The target was a putative bacterial signal transduction protein with CBS domains, and the sequence used may represent only part of it.

Target sequence: MTQVRDLMTPMPQTIGFDISVEKALEIMKECACHHLPVLDGGKLVGVLSDRDLSMARHDSNDVKAEHLVKDLMSDAPIVIEPSAEINTAIRTMLDNKINSLIVRVEGNQPWGILTSTDLLRHIVEKT

The site consisted mostly of loops, including the stretch from Met8 to Thr14, together with Arg5 in a helix and Leu39 and Trp111 in strands. The starting design, a 63-residue minibinder, faced it with helices 1 and 3.

Starting sequence: SSERDYIAEDLRGLLKSIKNLPGSEKYSEIFKLDIDALTAKELRAKYKEYFPIFFKLEDAAAQ

All complexes were computational models, and the binding outcomes drawn from them were predictions rather than measurements. At each step a script mutated the current lead, meaning the best design so far.

## Step 1: L14N and F55Y

Carrying L14N and F55Y, the binder was predicted to be far weaker than the starting design, which was retained. Binder Leu14 had made no stable target contact, whereas Phe55 had rested against target Arg5 and Pro82. The variant could not be placed reliably, and the effects of the two mutations could not be separated.

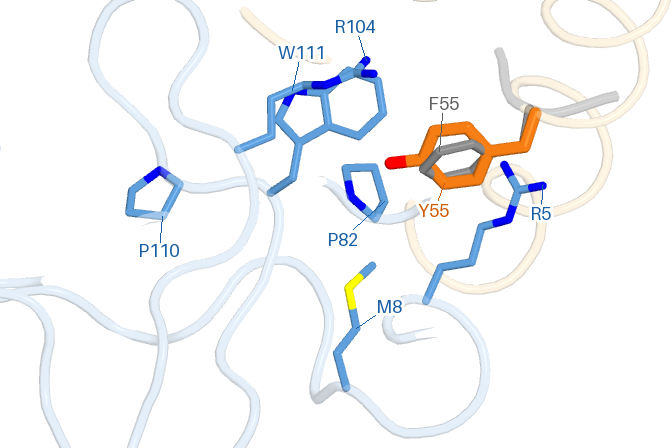
F55Y near target Arg5 and Pro82, with the old side chain gray, the new one orange and target residues blue. Each close-up shows one of several predicted models, with close polar atoms joined by dashes; the text counts only contacts that most of the models share.

## Step 2: Y6F and D10Q

Y6F with D10Q amounted to a predicted upgrade, and the variant became the current lead. In helix 1, Tyr6 had touched target Gly41 and Gly42, while Phe6 reached Leu39, Gly42 and Trp111. Binder Gln10 kept the contact of Asp10 with target Met11 but exchanged a hydrogen bond to Trp111 for packing. Shedding a hydroxyl and a charge plausibly suited this nonpolar patch, although neither mutation could be credited alone.

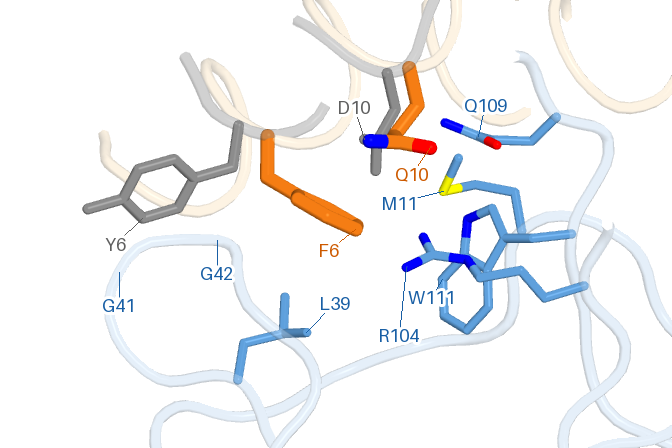
Y6F and D10Q with target Met11, Leu39, Gly42 and Trp111.

## Step 3: Y47F

Y47F, compared with the current lead, gave a far worse computed result and was dropped. Tyr47, in binder helix 3, had lain against target Pro10 and Met11 while hydrogen bonding to the Trp111 backbone. Phenylalanine lacks only the hydroxyl, so the absence of a dependable bound model suggested that this bond helped to anchor the binder.

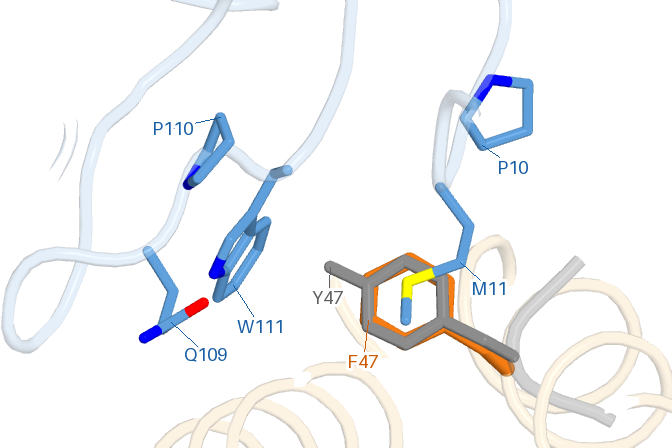
Y47F with target Pro10, Met11 and Trp111.

## Step 4: E3L

Taken alone, the E3L variant was expected to bind less tightly than the current lead and was not kept. Glu3, early in binder helix 1, had hydrogen bonded to target Gln13, whereas leucine only grazed Gln13 and Thr14. Elsewhere, binder Leu14 gained packing with target Pro110, and binder Ser17 a hydrogen bond to the Asn108 backbone, but these apparently did not offset the lost polar contact.

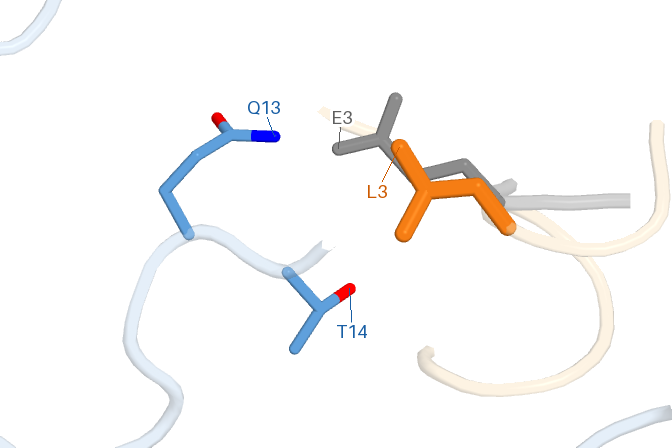
E3L with target Gln13 and Thr14.

## Step 5: Q10F and Y47M

With Q10F and Y47M, the binder was modelled as far weaker than the current lead, and both were discarded. Binder Gln10 had contacted target Met11 and Trp111, but the variant gave no trustworthy complex for comparison. Methionine could not reproduce the hydroxyl bond of Tyr47, a plausible cause that this paired change did not isolate.

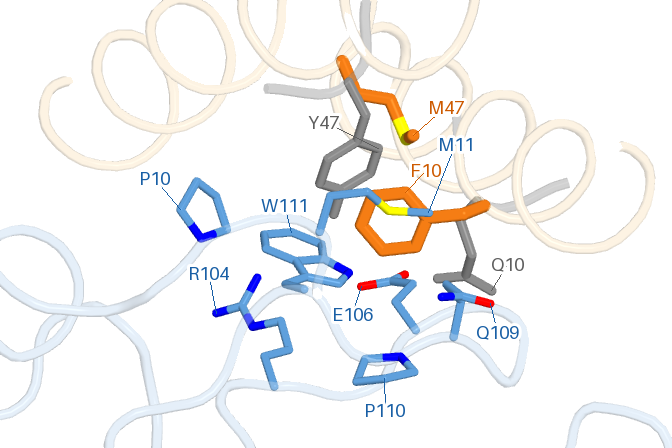
Q10F and Y47M with target Pro10, Met11, Gln109 and Trp111.

## Step 6: R44M

R44M represented a large downgrade in predicted binding and was rejected. Arg44, in binder helix 3, had leaned on target Met11 and hydrogen bonded to the backbone of Met11 and Pro12. Methionine is also long and flexible but cannot donate to backbone carbonyls, which may explain why no convincing binding mode emerged.

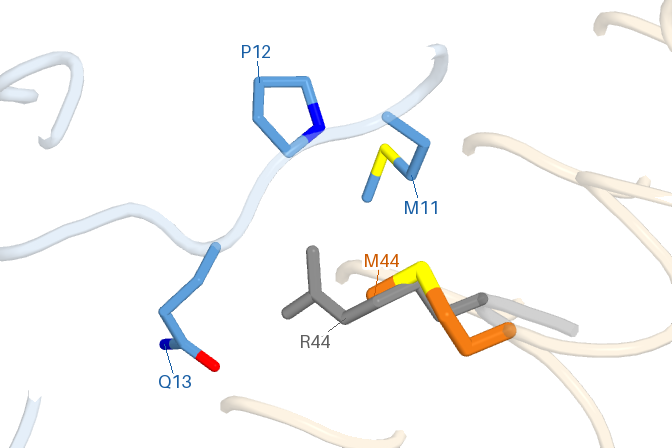
R44M with target Met11, Pro12 and Gln13.

## Step 7: S17N

Set against the current lead, S17N was computed to be roughly equivalent and was not adopted. Ser17, in binder helix 1, had only brushed target Asn108 and Gln109, and asparagine just brushed Gln109. Exchanging small polar residues at the rim seemed to matter little.

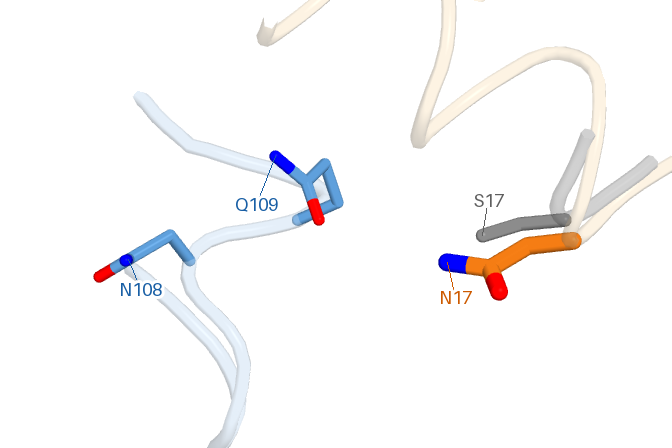
S17N with target Asn108 and Gln109.

## Step 8: K48Q

On its own, K48Q was predicted to tighten binding, and the variant became the current lead. Lys48, in binder helix 3, had packed against target Pro10. Glutamine preserved that contact and added a hydrogen bond to the Pro10 backbone, suggesting that its shorter, neutral side chain better matched the exposed main chain of the loop.

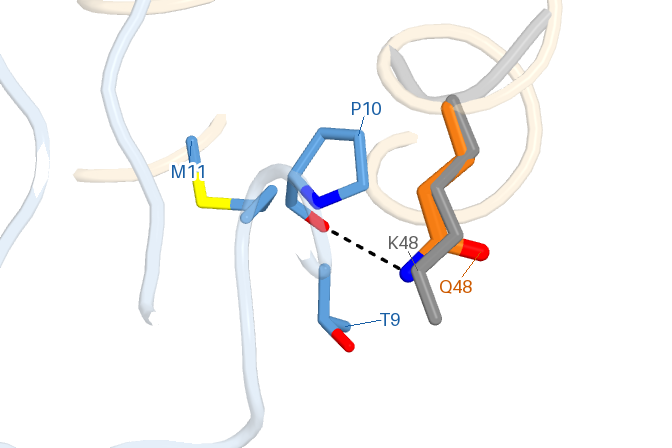
K48Q with target Thr9, Pro10 and Met11.

## Step 9: Y47F

Carrying Y47F, now alongside Gln48, the binder was expected to be far weaker than the current lead, so tyrosine stayed. This time the complex could be interpreted: binder Phe47 sat against target Pro10, Met11 and Trp111 but lacked the hydrogen bond to the Trp111 backbone. Because ring packing survived, the result pointed more directly to the hydroxyl.

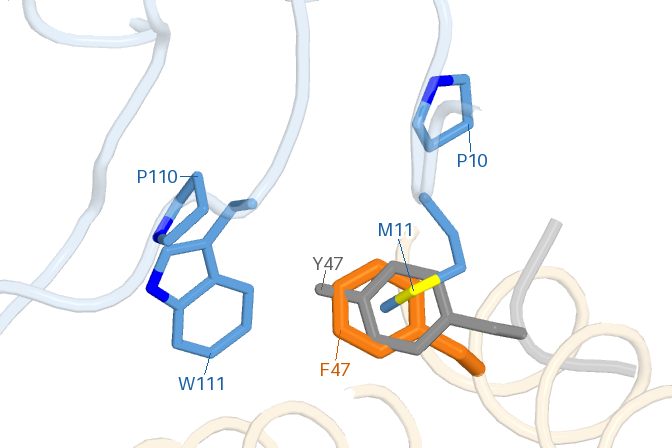
Y47F with target Pro10, Met11, Pro110 and Trp111.

## Step 10: Y47L

Y47L was a steep downgrade in modelled binding and was set aside. No reliable arrangement on the target was found. Leucine offered hydrophobic bulk, but presumably could not replace a residue that both covered target Pro10 and Met11 and bonded to the Trp111 backbone.

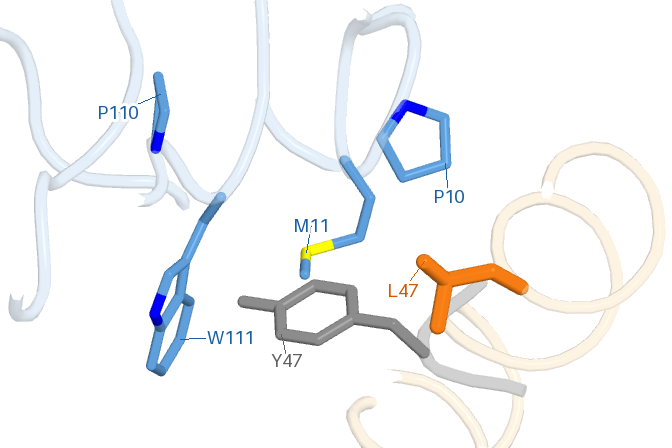
Y47L with target Pro10, Met11 and Trp111.

## Step 11: R44W and Y47A

For R44W with Y47A, the computed result was far worse than for the current lead, which stood. The pair removed the binder side chains that had bonded to the backbone of target Met11 and Trp111, and the variant's placement was uncertain. Either loss might have sufficed.

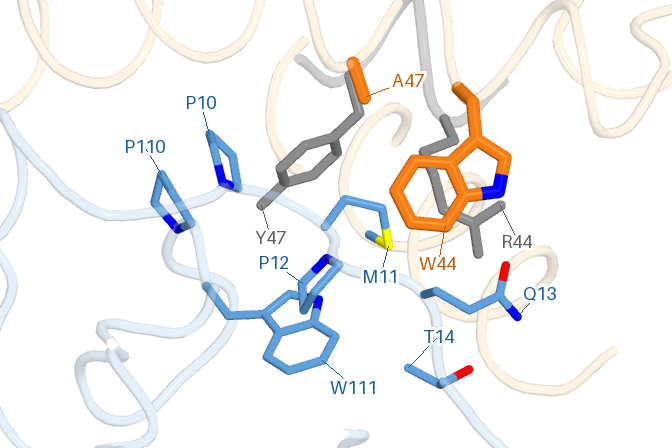
R44W and Y47A, with the variant laid onto the earlier design's pose beside target Pro10, Met11, Pro12 and Trp111.

## Step 12: F6V

By itself, F6V was predicted to loosen binding greatly and was not retained. Binder Phe6 had engaged target Leu39, Gly42 and Trp111, whereas valine held no persistent contact. Binder Glu3 also lost its hydrogen bond to target Gln13, and binder Gln10 and Phe54 lost their packing with Trp111 and Pro110, respectively. Valine was probably too short to fill the patch, letting the binder shift.

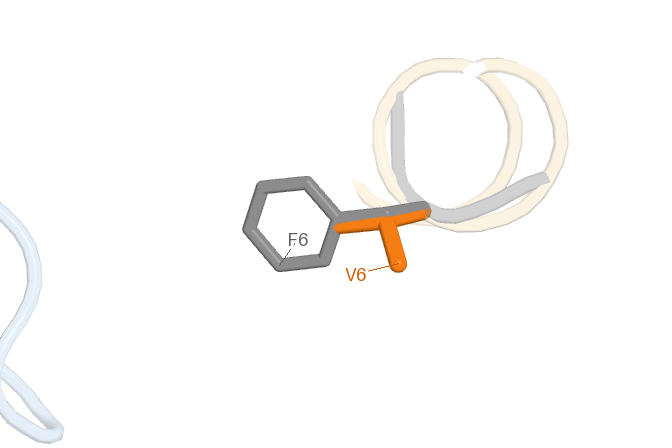
F6V, with the earlier binder laid onto the new pose.

## Step 13: Y47W

Bearing Y47W, the binder was computed to be far weaker than the current lead, and the mutation was dropped. The models settled on no credible complex. Tryptophan is aromatic and can donate a hydrogen bond, but its larger ring and differently placed donor probably could not meet the target Trp111 backbone as tyrosine had.

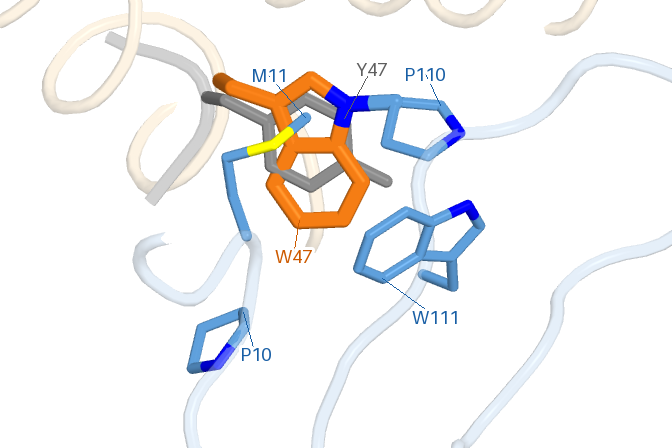
Y47W with target Pro10, Met11 and Trp111.

## Step 14: R44Y

R44Y counted as a major predicted downgrade and was discarded. Binder Arg44 had packed against target Met11 and bonded to its backbone, while the variant lacked a well-defined bound position. A rigid ring with a hydroxyl was apparently no substitute for the flexible reach and charged donor group of arginine.

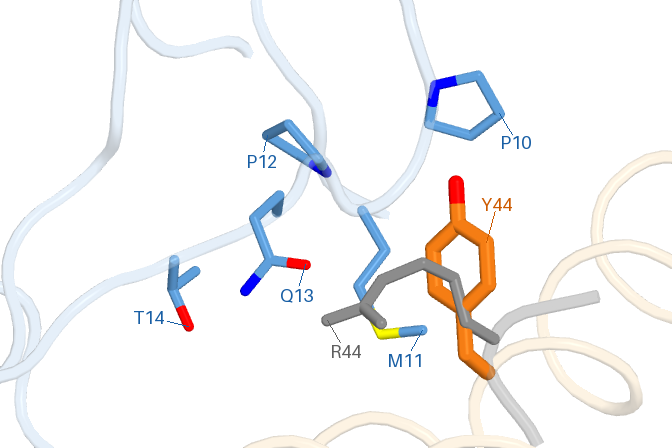
R44Y with target Met11, Pro12 and Gln13.

## Step 15: F55Q

Relative to the current lead, F55Q came out far worse in the prediction and was rejected. Phe55, in binder helix 3, had nestled against target Arg5, Pro82 and Pro110. Glutamine instead hydrogen bonded to target Asp6 and the Arg5 backbone. Binder Arg44 gained a bond to the Pro12 backbone and binder Glu58 a salt bridge with Arg5, but in helix 1, Glu3 lost target Gln13 and Phe6 lost Leu39 and Gly42. The new polar contacts seemingly could not repay the lost nonpolar packing.

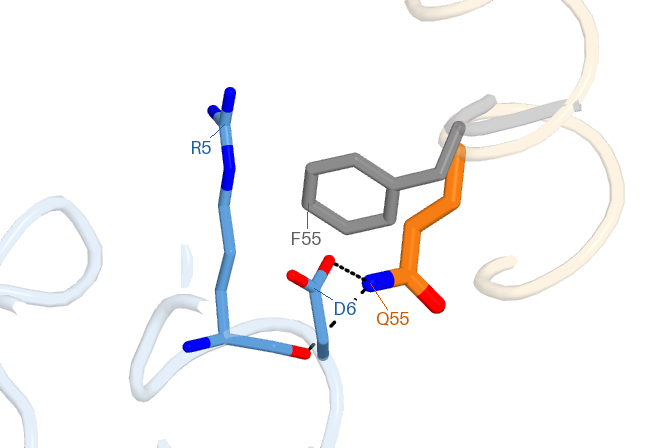
F55Q with target Arg5 and Asp6, the earlier binder being laid onto the new pose.

## Step 16: Q10Y

Taken alone, the Q10Y variant was expected to bind more tightly than the current lead, and it took over that role. Binder Tyr10 kept the contacts of glutamine with target Met11 and Trp111, extended the packing to Asn108 and Gln109, and hydrogen bonded to Gln109 through its own backbone. The larger ring probably helped by bridging two target loops.

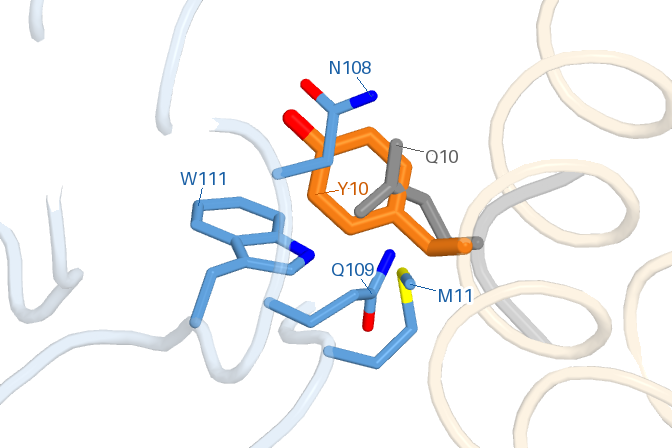
Q10Y with target Met11, Asn108, Gln109 and Trp111.

## The resulting design

The best design was that of step 16, which differed from the start by Y6F, D10Y (by way of glutamine) and K48Q. It was predicted to bind far better than the starting design, with a confidently modelled interface.

Final sequence: SSERDFIAEYLRGLLKSIKNLPGSEKYSEIFKLDIDALTAKELRAKYQEYFPIFFKLEDAAAQ

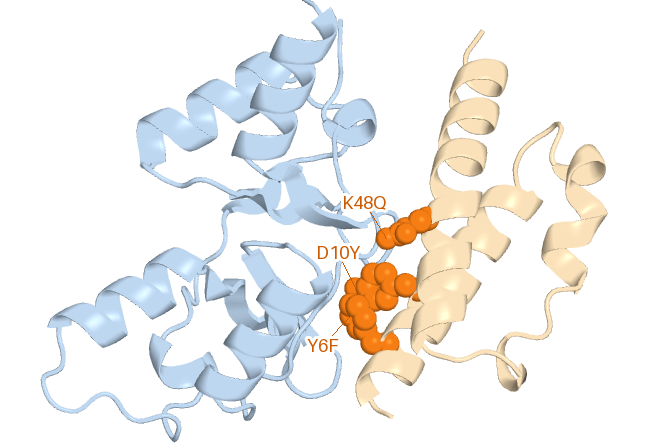
The whole final complex, with the target pale blue, the binder pale orange and side chains that differ from the start as orange spheres.

The predictions favored a binder that hydrogen bonded to the target's backbone and surrounded those bonds with aromatic packing. In helix 3, this meant tyrosine at position 47 to reach the backbone of target Trp111, arginine at 44 for that of Met11, and glutamine at 48 for that of Pro10 and Met11. Farther along, binder Phe51 covered target Met8, Pro10 and Pro110, Phe55 lay against Arg5, Pro82 and Pro110, and Asp59 formed a salt bridge with Arg5, although positions 51 and 59 were never varied.

In helix 1, the models preferred phenylalanine at position 6 over target Leu39, Gly42 and Trp111, tyrosine at 10 between target Met11 and Gln109, and glutamate at 3 as a polar partner for target Gln13 and Thr14. Binder position 17 tolerated a conservative exchange. The predictions argued against leucine at 3, a small side chain at 6, trading the ring at 55 for a polar amide, and every tested replacement of binder Arg44 or Tyr47, even the removal of a single hydroxyl.